This site poses a problem of mixed chemistry: aliphatic and aromatic side chains lie across strands and loops among charges of both signs, and a binder has to cover the former without stranding the latter. The target is a DUF695 domain-containing protein from Bacteroidota, possibly a single domain of it, and the binder is a 74-residue minibinder. All structures and effects on binding here are a prediction model's presumably reasonable guesses, not measurements.

Target sequence: MTDDRYTYLKVPEEHYYEFYSEGPKGVIKKVVRYSLVEELPYKIYNLGFGDWDDKYQDVDDLVNSNNDDRQKVLGTVADTVIDFLNNHPHAAVFAKGSTAARTRLYQMNILAYWKEITEASYLVQGYLNEDWQPFEKGINFEAFIIRKKF

Starting binder: MTKEEVFEELSIIFLEYGLSLPQKGNDEKFMKEVSELKKEAISKGASEKDFDEIFEKLLEATKHLSKRLFNKDN

Predicted complex (target, then binder):
Amino acid sequence: MTDDRYTYLKVPEEHYYEFYSEGPKGVIKKVVRYSLVEELPYKIYNLGFGDWDDKYQDVDDLVNSNNDDRQKVLGTVADTVIDFLNNHPHAAVFAKGSTAARTRLYQMNILAYWKEITEASYLVQGYLNEDWQPFEKGINFEAFIIRKKF
Amino acid sequence: MTKEEVFEELSIIFLEYGLSLPQKGNDEKFMKEVSELKKEAISKGASEKDFDEIFEKLLEATKHLSKRLFNKDN
Repeated sequence: MTDDRYTYLKVPEEHYYEFYSEGPKGVIKKVVRYSLVEELPYKIYNLGFGDWDDKYQDVDDLVNSNNDDRQKVLGTVADTVIDFLNNHPHAAVFAKGSTAARTRLYQMNILAYWKEITEASYLVQGYLNEDWQPFEKGINFEAFIIRKKF
Repeated sequence: MTKEEVFEELSIIFLEYGLSLPQKGNDEKFMKEVSELKKEAISKGASEKDFDEIFEKLLEATKHLSKRLFNKDN
């Protein structure tokens, strides 16, 4: 019995997901946005994740406040990736953190959900040494591509 | 097959093999799937010239994709 994810709100026309982290720092709006960055050879969307910045009305991917709920937040982000790819099965998601530490958070999330990823027919590749290779435990990658397998 | 259908089917093959193809591009399985799609497309009325042009466009796009993904917005 796990309740390790937040419920998110989806705005399908915007490729946009939001949820509210709750913890010692109060309520913090988190946003996941998928932005089209390439159309060839297939559509690739950038995963943008971070705190909502009310001043600029945009996600600030340099700020990702930790509200003592890291696992729950990362699980919620993983849920949005799965939802996005199920609705865009011929596209891929590109994930690179704004810092190396944030890229490690994506890597930890992939590891935590590895069984579900492989059983649900998703493929993860990591970028290292100017090349893409299959994701492997124990290797620190610089970025990730996630897509459905056919 | 229309040009749009050729494009869509080719894009799926490129997606199946990921970003490392066709830079590592001697993958016998990849080229077999492309060849089989080409035969099917021609049998359904597609132009061989149109197929080859679309394939080359996708191939060229793939060659520099990683550089484009990491450029400027990160």

The binder's first helix lies against target L40, P41, Y42, H90 and R147, and the loop after it reaches target D131, W132 and I145. Its third helix runs from target L40 and E38 to I44, F94 and Y127. This starting design is the current lead until another outranks it, and every edit is to the binder.

The first design, E16Y/T62I/L65K/F70Y, ranks far lower than the current lead. The model cannot place it reliably, so only the old contacts offer clues. Binder L65 rests on target E38 and I44, and F70 lies among target F94, K96, Y127, W132 and A143. Adding a charge and a hydroxyl to these largely nonpolar contacts may be costly, though no edit can be singled out.

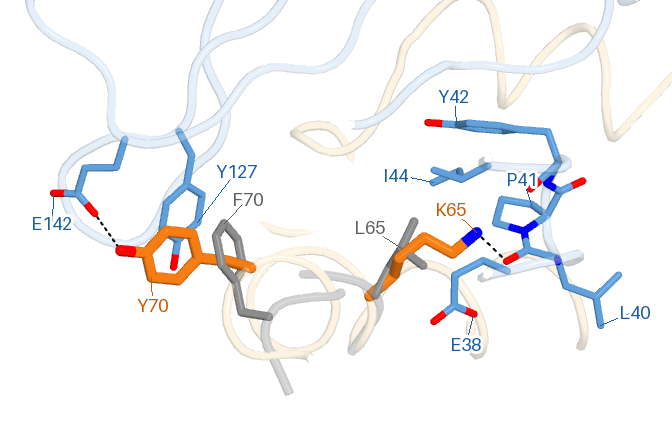
F70Y and L65K near target E38, I44 and Y127, with old side chains in gray, new ones in orange and target residues in blue. The close-ups each come from a single predicted structure, whose polar contacts are dashed; the text follows the consensus of the predictions, so the two can differ.

F7L/A61K/L65P/N74G also comes out far behind in the prediction, with no dependable binding geometry. Binder F7 and A61 both touch target L40, where lysine would crowd a charge against a hydrocarbon. Proline at 65 is another suspect, since it lacks the backbone NH that a helix needs.

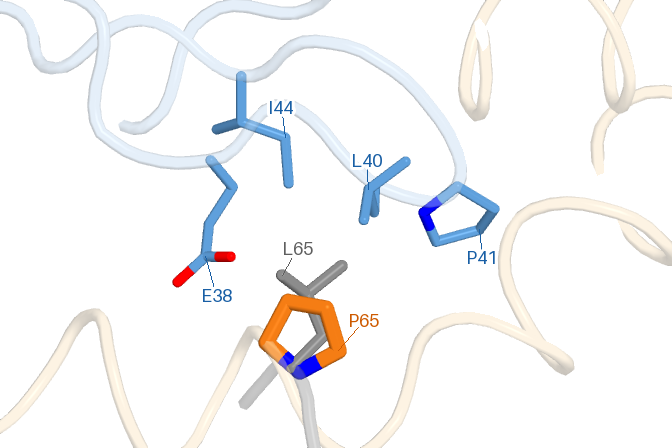
L65P with target E38, L40, P41 and I44.

With E16D/S66L/R68K/F70V, binding is predicted to be much weaker, and the pose is uncertain. Leucine cannot make binder S66's hydrogen bond to target W132, and valine has less reach than F70. Lysine keeps the charge with which binder R68 pairs with target E38, but is less able to bond to the target L40 backbone at the same time.

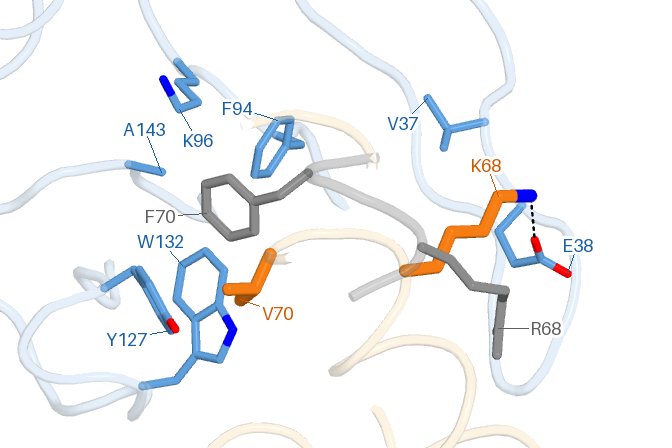
F70V and R68K with target E38, F94, Y127 and W132.

S11W/L58S/A61E ranks far lower and has no convincing docked structure. All three positions face the target's L40 and P41: binder S11 bonds to the P41 backbone, L58 covers its ring, and A61 meets L40. Trading the nonpolar cover for serine and glutamate plausibly hurts, and tryptophan may be hard to accommodate.

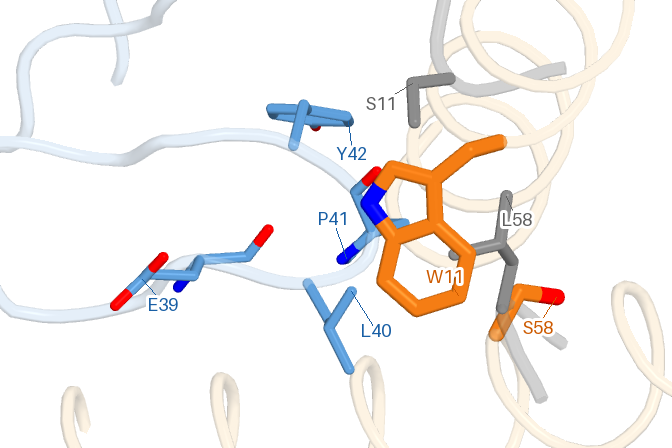
S11W and L58S overlaid on the earlier pose, with target L40, P41 and Y42.

For F7N/S11D/L19V, the prediction is weaker binding. In the first helix, N7 gives up the contact with target L40, and D11, normally unable to donate a hydrogen bond, only grazes target P41. Loop residue V19 still touches target W132 and I145 and adds a backbone bond to target Y42, so the helix edits look the likelier cause.

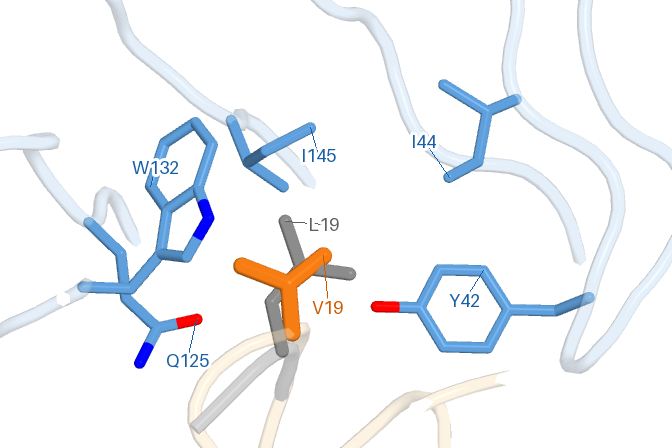
L19V with target Y42, W132 and I145.

F14V/G18N/S20Q/F70M comes out behind in the prediction. The smaller V14 keeps target P41 but loses Y42, N18 finds no lasting partner, and Q20 scarcely reaches target W132. M70 lets go of W132 while keeping the phenylalanine's other neighbors. The first helix also loses contact with target L40 and H90 while gaining some elsewhere, which makes the cost hard to assign.

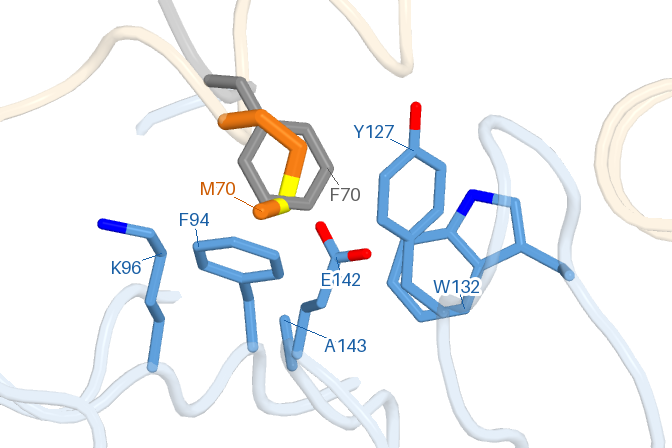
F70M with target F94, K96, Y127, W132 and A143.

F7I/S20T/K24S/L58F is predicted to bind far more weakly, and its placement is unresolved. Serine cannot replace binder K24's salt bridge to target D131. The other edits reshape side chains touching target L40, P41 and W132 while keeping their general character, and the old contacts do not show which matters.

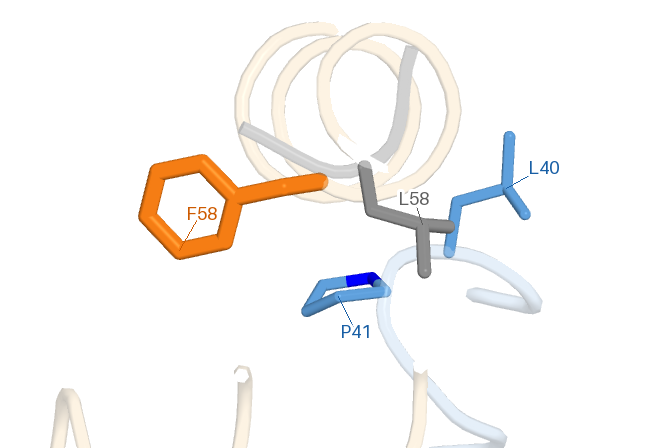
L58F overlaid on the earlier pose, with target L40 and P41.

I12K/P22N/F70M ranks higher and becomes the current lead, with all three edits carried forward. In the loop, P22 had no regular partner, whereas N22 hydrogen-bonds to target D131. K12 packs against target H90 as isoleucine did, and M70 again sits on target F94, K96, Y127 and A143. The new bond is an attractive explanation, but it is not tested alone. F70M has now appeared in both a gain and a loss, so its own effect is unclear.

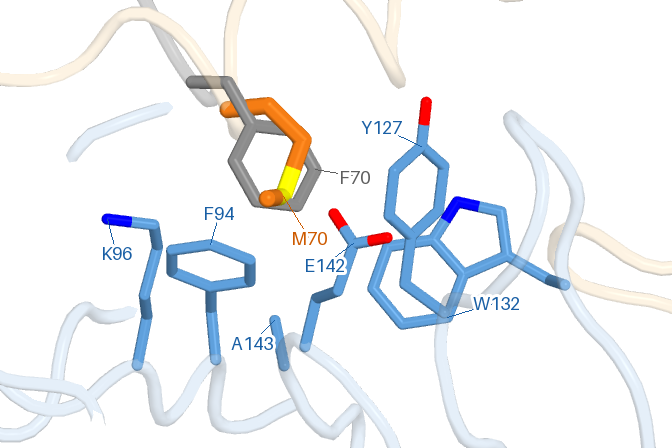
F70M among target F94, Y127, W132 and A143.

The single edit L69N falls far behind in the prediction, leaving no trustworthy pose. Binder L69, in the third helix, lies on target I44 and F94. Asparagine is not much smaller, but its amide wants hydrogen bonds that these side chains cannot offer. This nonpolar contact therefore appears central to the interface.

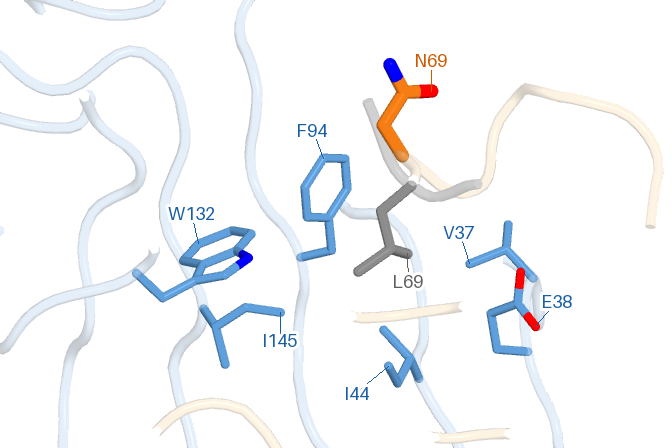
L69N overlaid on the earlier pose, with target I44, F94 and W132.

G18F/L19S/T62Y/M70E ranks far lower, again without a settled pose. Serine removes binder L19's hydrophobic cover from target W132 and I145, and glutamate at 70 brings a charge toward target F94 and Y127. Large rings also replace two small residues that had little or no contact. Any of these could contribute.

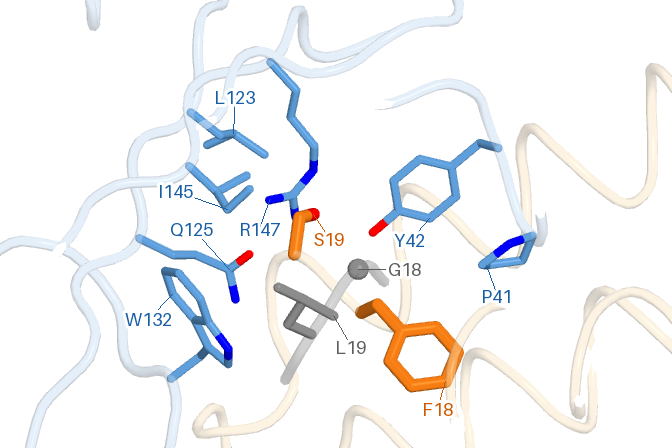
L19S and G18F overlaid on the earlier pose, with target Y42, W132, I145 and R147.

N74L, on its own, is predicted to bind more tightly and becomes the current lead. The terminal asparagine only brushed target N46 and D61, whereas leucine settles against target V37, N46 and F94. It seems to extend the nonpolar patch that binder L69 covers, and may steady the tail, since binder K72 now touches target E38 and bonds to the V37 backbone. Binder Q23 also gains contact with target P134.

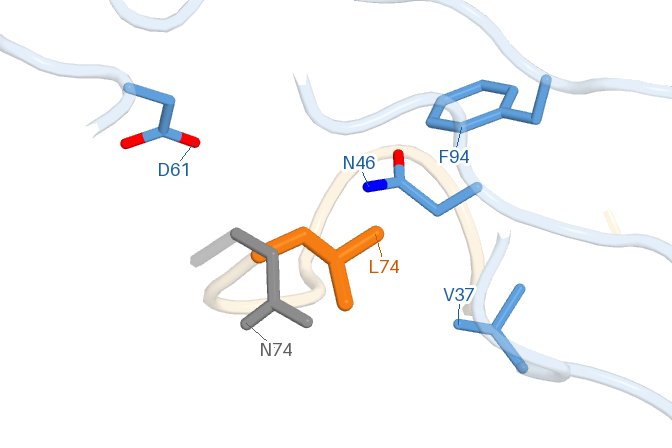
N74L with target V37, N46, D61 and F94.

L15W/E16K/L58M/T62N comes out ahead in the prediction and, with all its edits kept, takes over as the current lead. In the first helix, W15 retains the leucine's contacts with target Y42, H90 and R147 and spreads onto A91, K148 and F150. It also hydrogen-bonds to the A91 backbone, which a leucine side chain cannot do. K16 sacrifices a salt bridge to target R147 but keeps the backbone bond and lies against target F150. In the third helix, M58 reaches target L40 as well as P41, and N62 closes on P41. Tryptophan makes the most visible difference, but the gain belongs to the set.

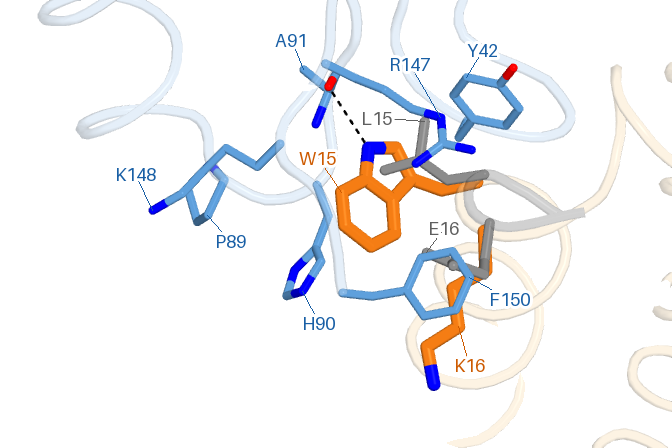
L15W and E16K with target Y42, H90, A91, R147 and F150.

S11Y ranks about level, so the current lead stands. Tyrosine exchanges the bond to target P41 for bonds to the target K43 and H90 backbones, and packs against those residues and Y42. Meanwhile binder K12, F14 and M58 lose contact with target H90, Y42 and L40 respectively, which may cancel the benefit.

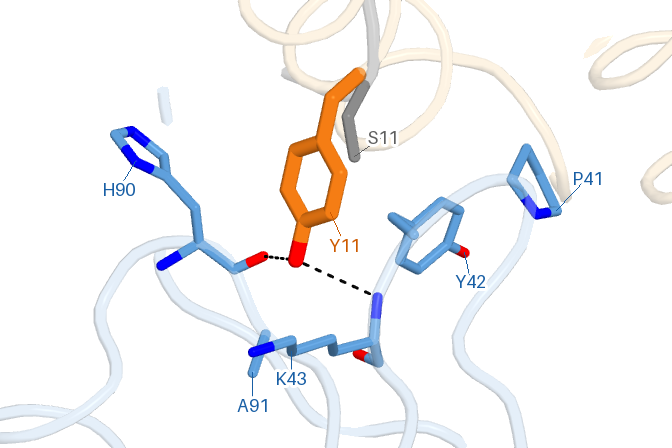
S11Y with target P41, Y42, K43 and H90.

M58F leaves predicted binding essentially unchanged and is not kept. The ring covers target L40 and P41 just as methionine does, suggesting that extra bulk adds little here. It also makes phenylalanine at 58 a less likely cause of the earlier drop with F7I/S20T/K24S/L58F.

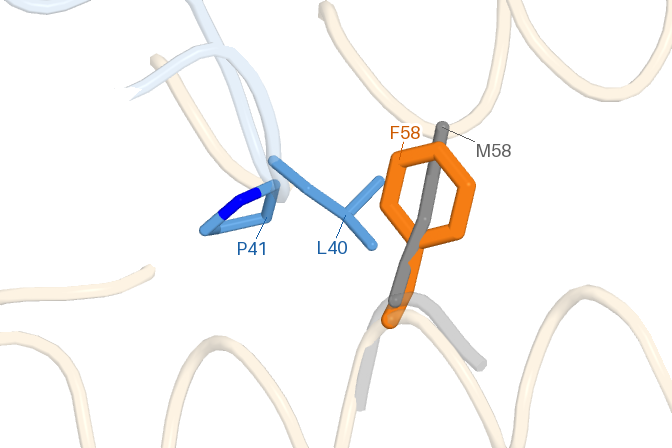
M58F with target L40 and P41.

L74F comes out about even in the prediction, and leucine stays. Phenylalanine touches target N46 and F94 and also V37, a contact that leucine does not hold in the current lead. Either hydrophobe seems sufficient for this patch.

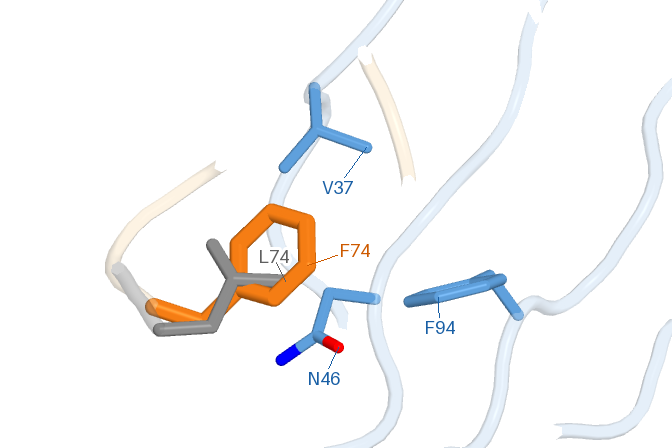
L74F with target V37, N46 and F94.

K57E/L65V/R68K/L74R ranks far lower. Although E57 moves onto target L40, the shorter V65 loses target Y42 and I44, and R74 leaves target N46 and F94 without finding another partner. K68 preserves the salt bridge to target E38 but not the bond to the L40 backbone. Binder N22 also releases target D131, so the cost is probably spread over several contacts.

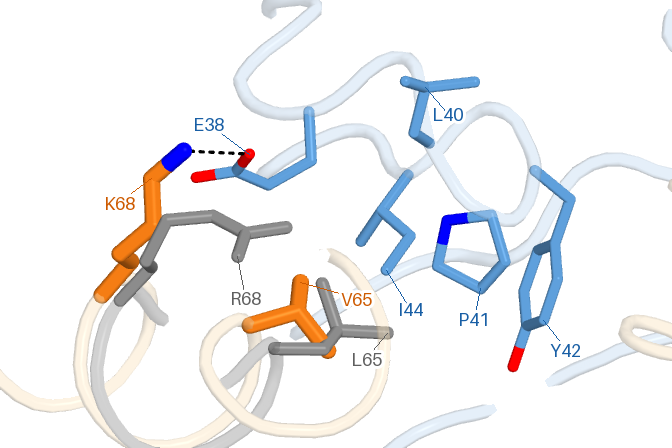
L65V and R68K with target E38, L40, Y42 and I44.

For L65I/R68K/L69R, much weaker binding is predicted. The third helix appears to shift: I65 leaves target E38 and I44 for P41 and W132, and K68 no longer holds the target at all. R69 stays on target F94 and bonds to N46 but abandons I44. Binder S66 and N22 lose their bonds to target W132 and D131. As with L69N, a polar residue at 69 seems ill suited, though here the edit is not isolated.

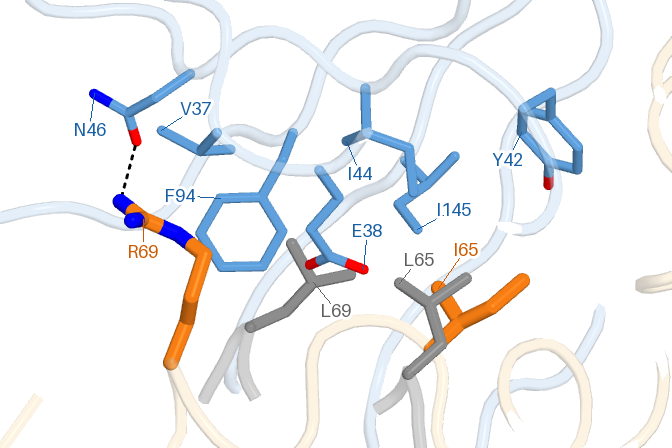
L65I and L69R with target E38, I44, N46 and F94.

F7Y/K16R/M58L ranks about the same as the current lead and is not adopted. Y7 still meets target L40, R16 keeps the backbone bond to target R147 and the contact with F150, and L58 covers target L40 and P41. Similar chemistry preserves the same contacts.

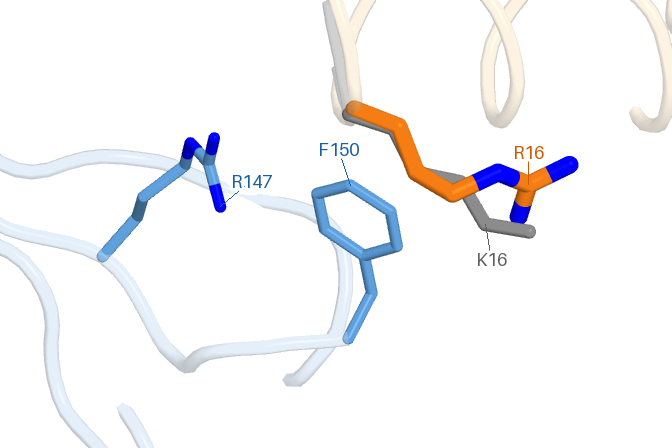
K16R with target R147 and F150.

The best design overall carries I12K/L15W/E16K/P22N/L58M/T62N/F70M/N74L. It ranks far higher than the start, and the model is confident of its interface.

Final binder: MTKEEVFEELSKIFWKYGLSLNQKGNDEKFMKEVSELKKEAISKGASEKDFDEIFEKMLEANKHLSKRLMNKDL

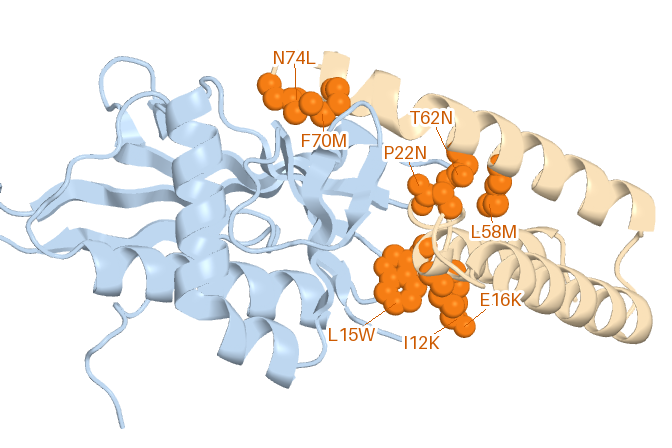
The whole final complex, with the target in pale blue, the binder in pale orange and side chains that differ from the start as orange spheres.

The predictions favor nonpolar cover of the target's strands around I44 and F94. Leucine at binder position 69 and leucine or phenylalanine at 74 have the clearest support, from single edits. Around them, the best design keeps L65 on target I44, methionine at 70 on target F94 and Y127, and L19 on target W132 and I145. Target L40 and P41 accept leucine, methionine or phenylalanine at binder 58, and phenylalanine or tyrosine at 7.

On the evidence of combined edits, the predictions also favor tryptophan at binder 15 beside target Y42, H90 and F150, asparagine at 22 for target D131, and arginine at 68 to engage both target E38 and the L40 backbone. Binder 16 bonds through its backbone and takes lysine or arginine. Avoid polar residues at 69, and be wary of replacing L65 or R68, since every design that does so ranks far lower, always alongside other edits. Larger rings at 11, 58 and 74 bring no predicted gain over the best design.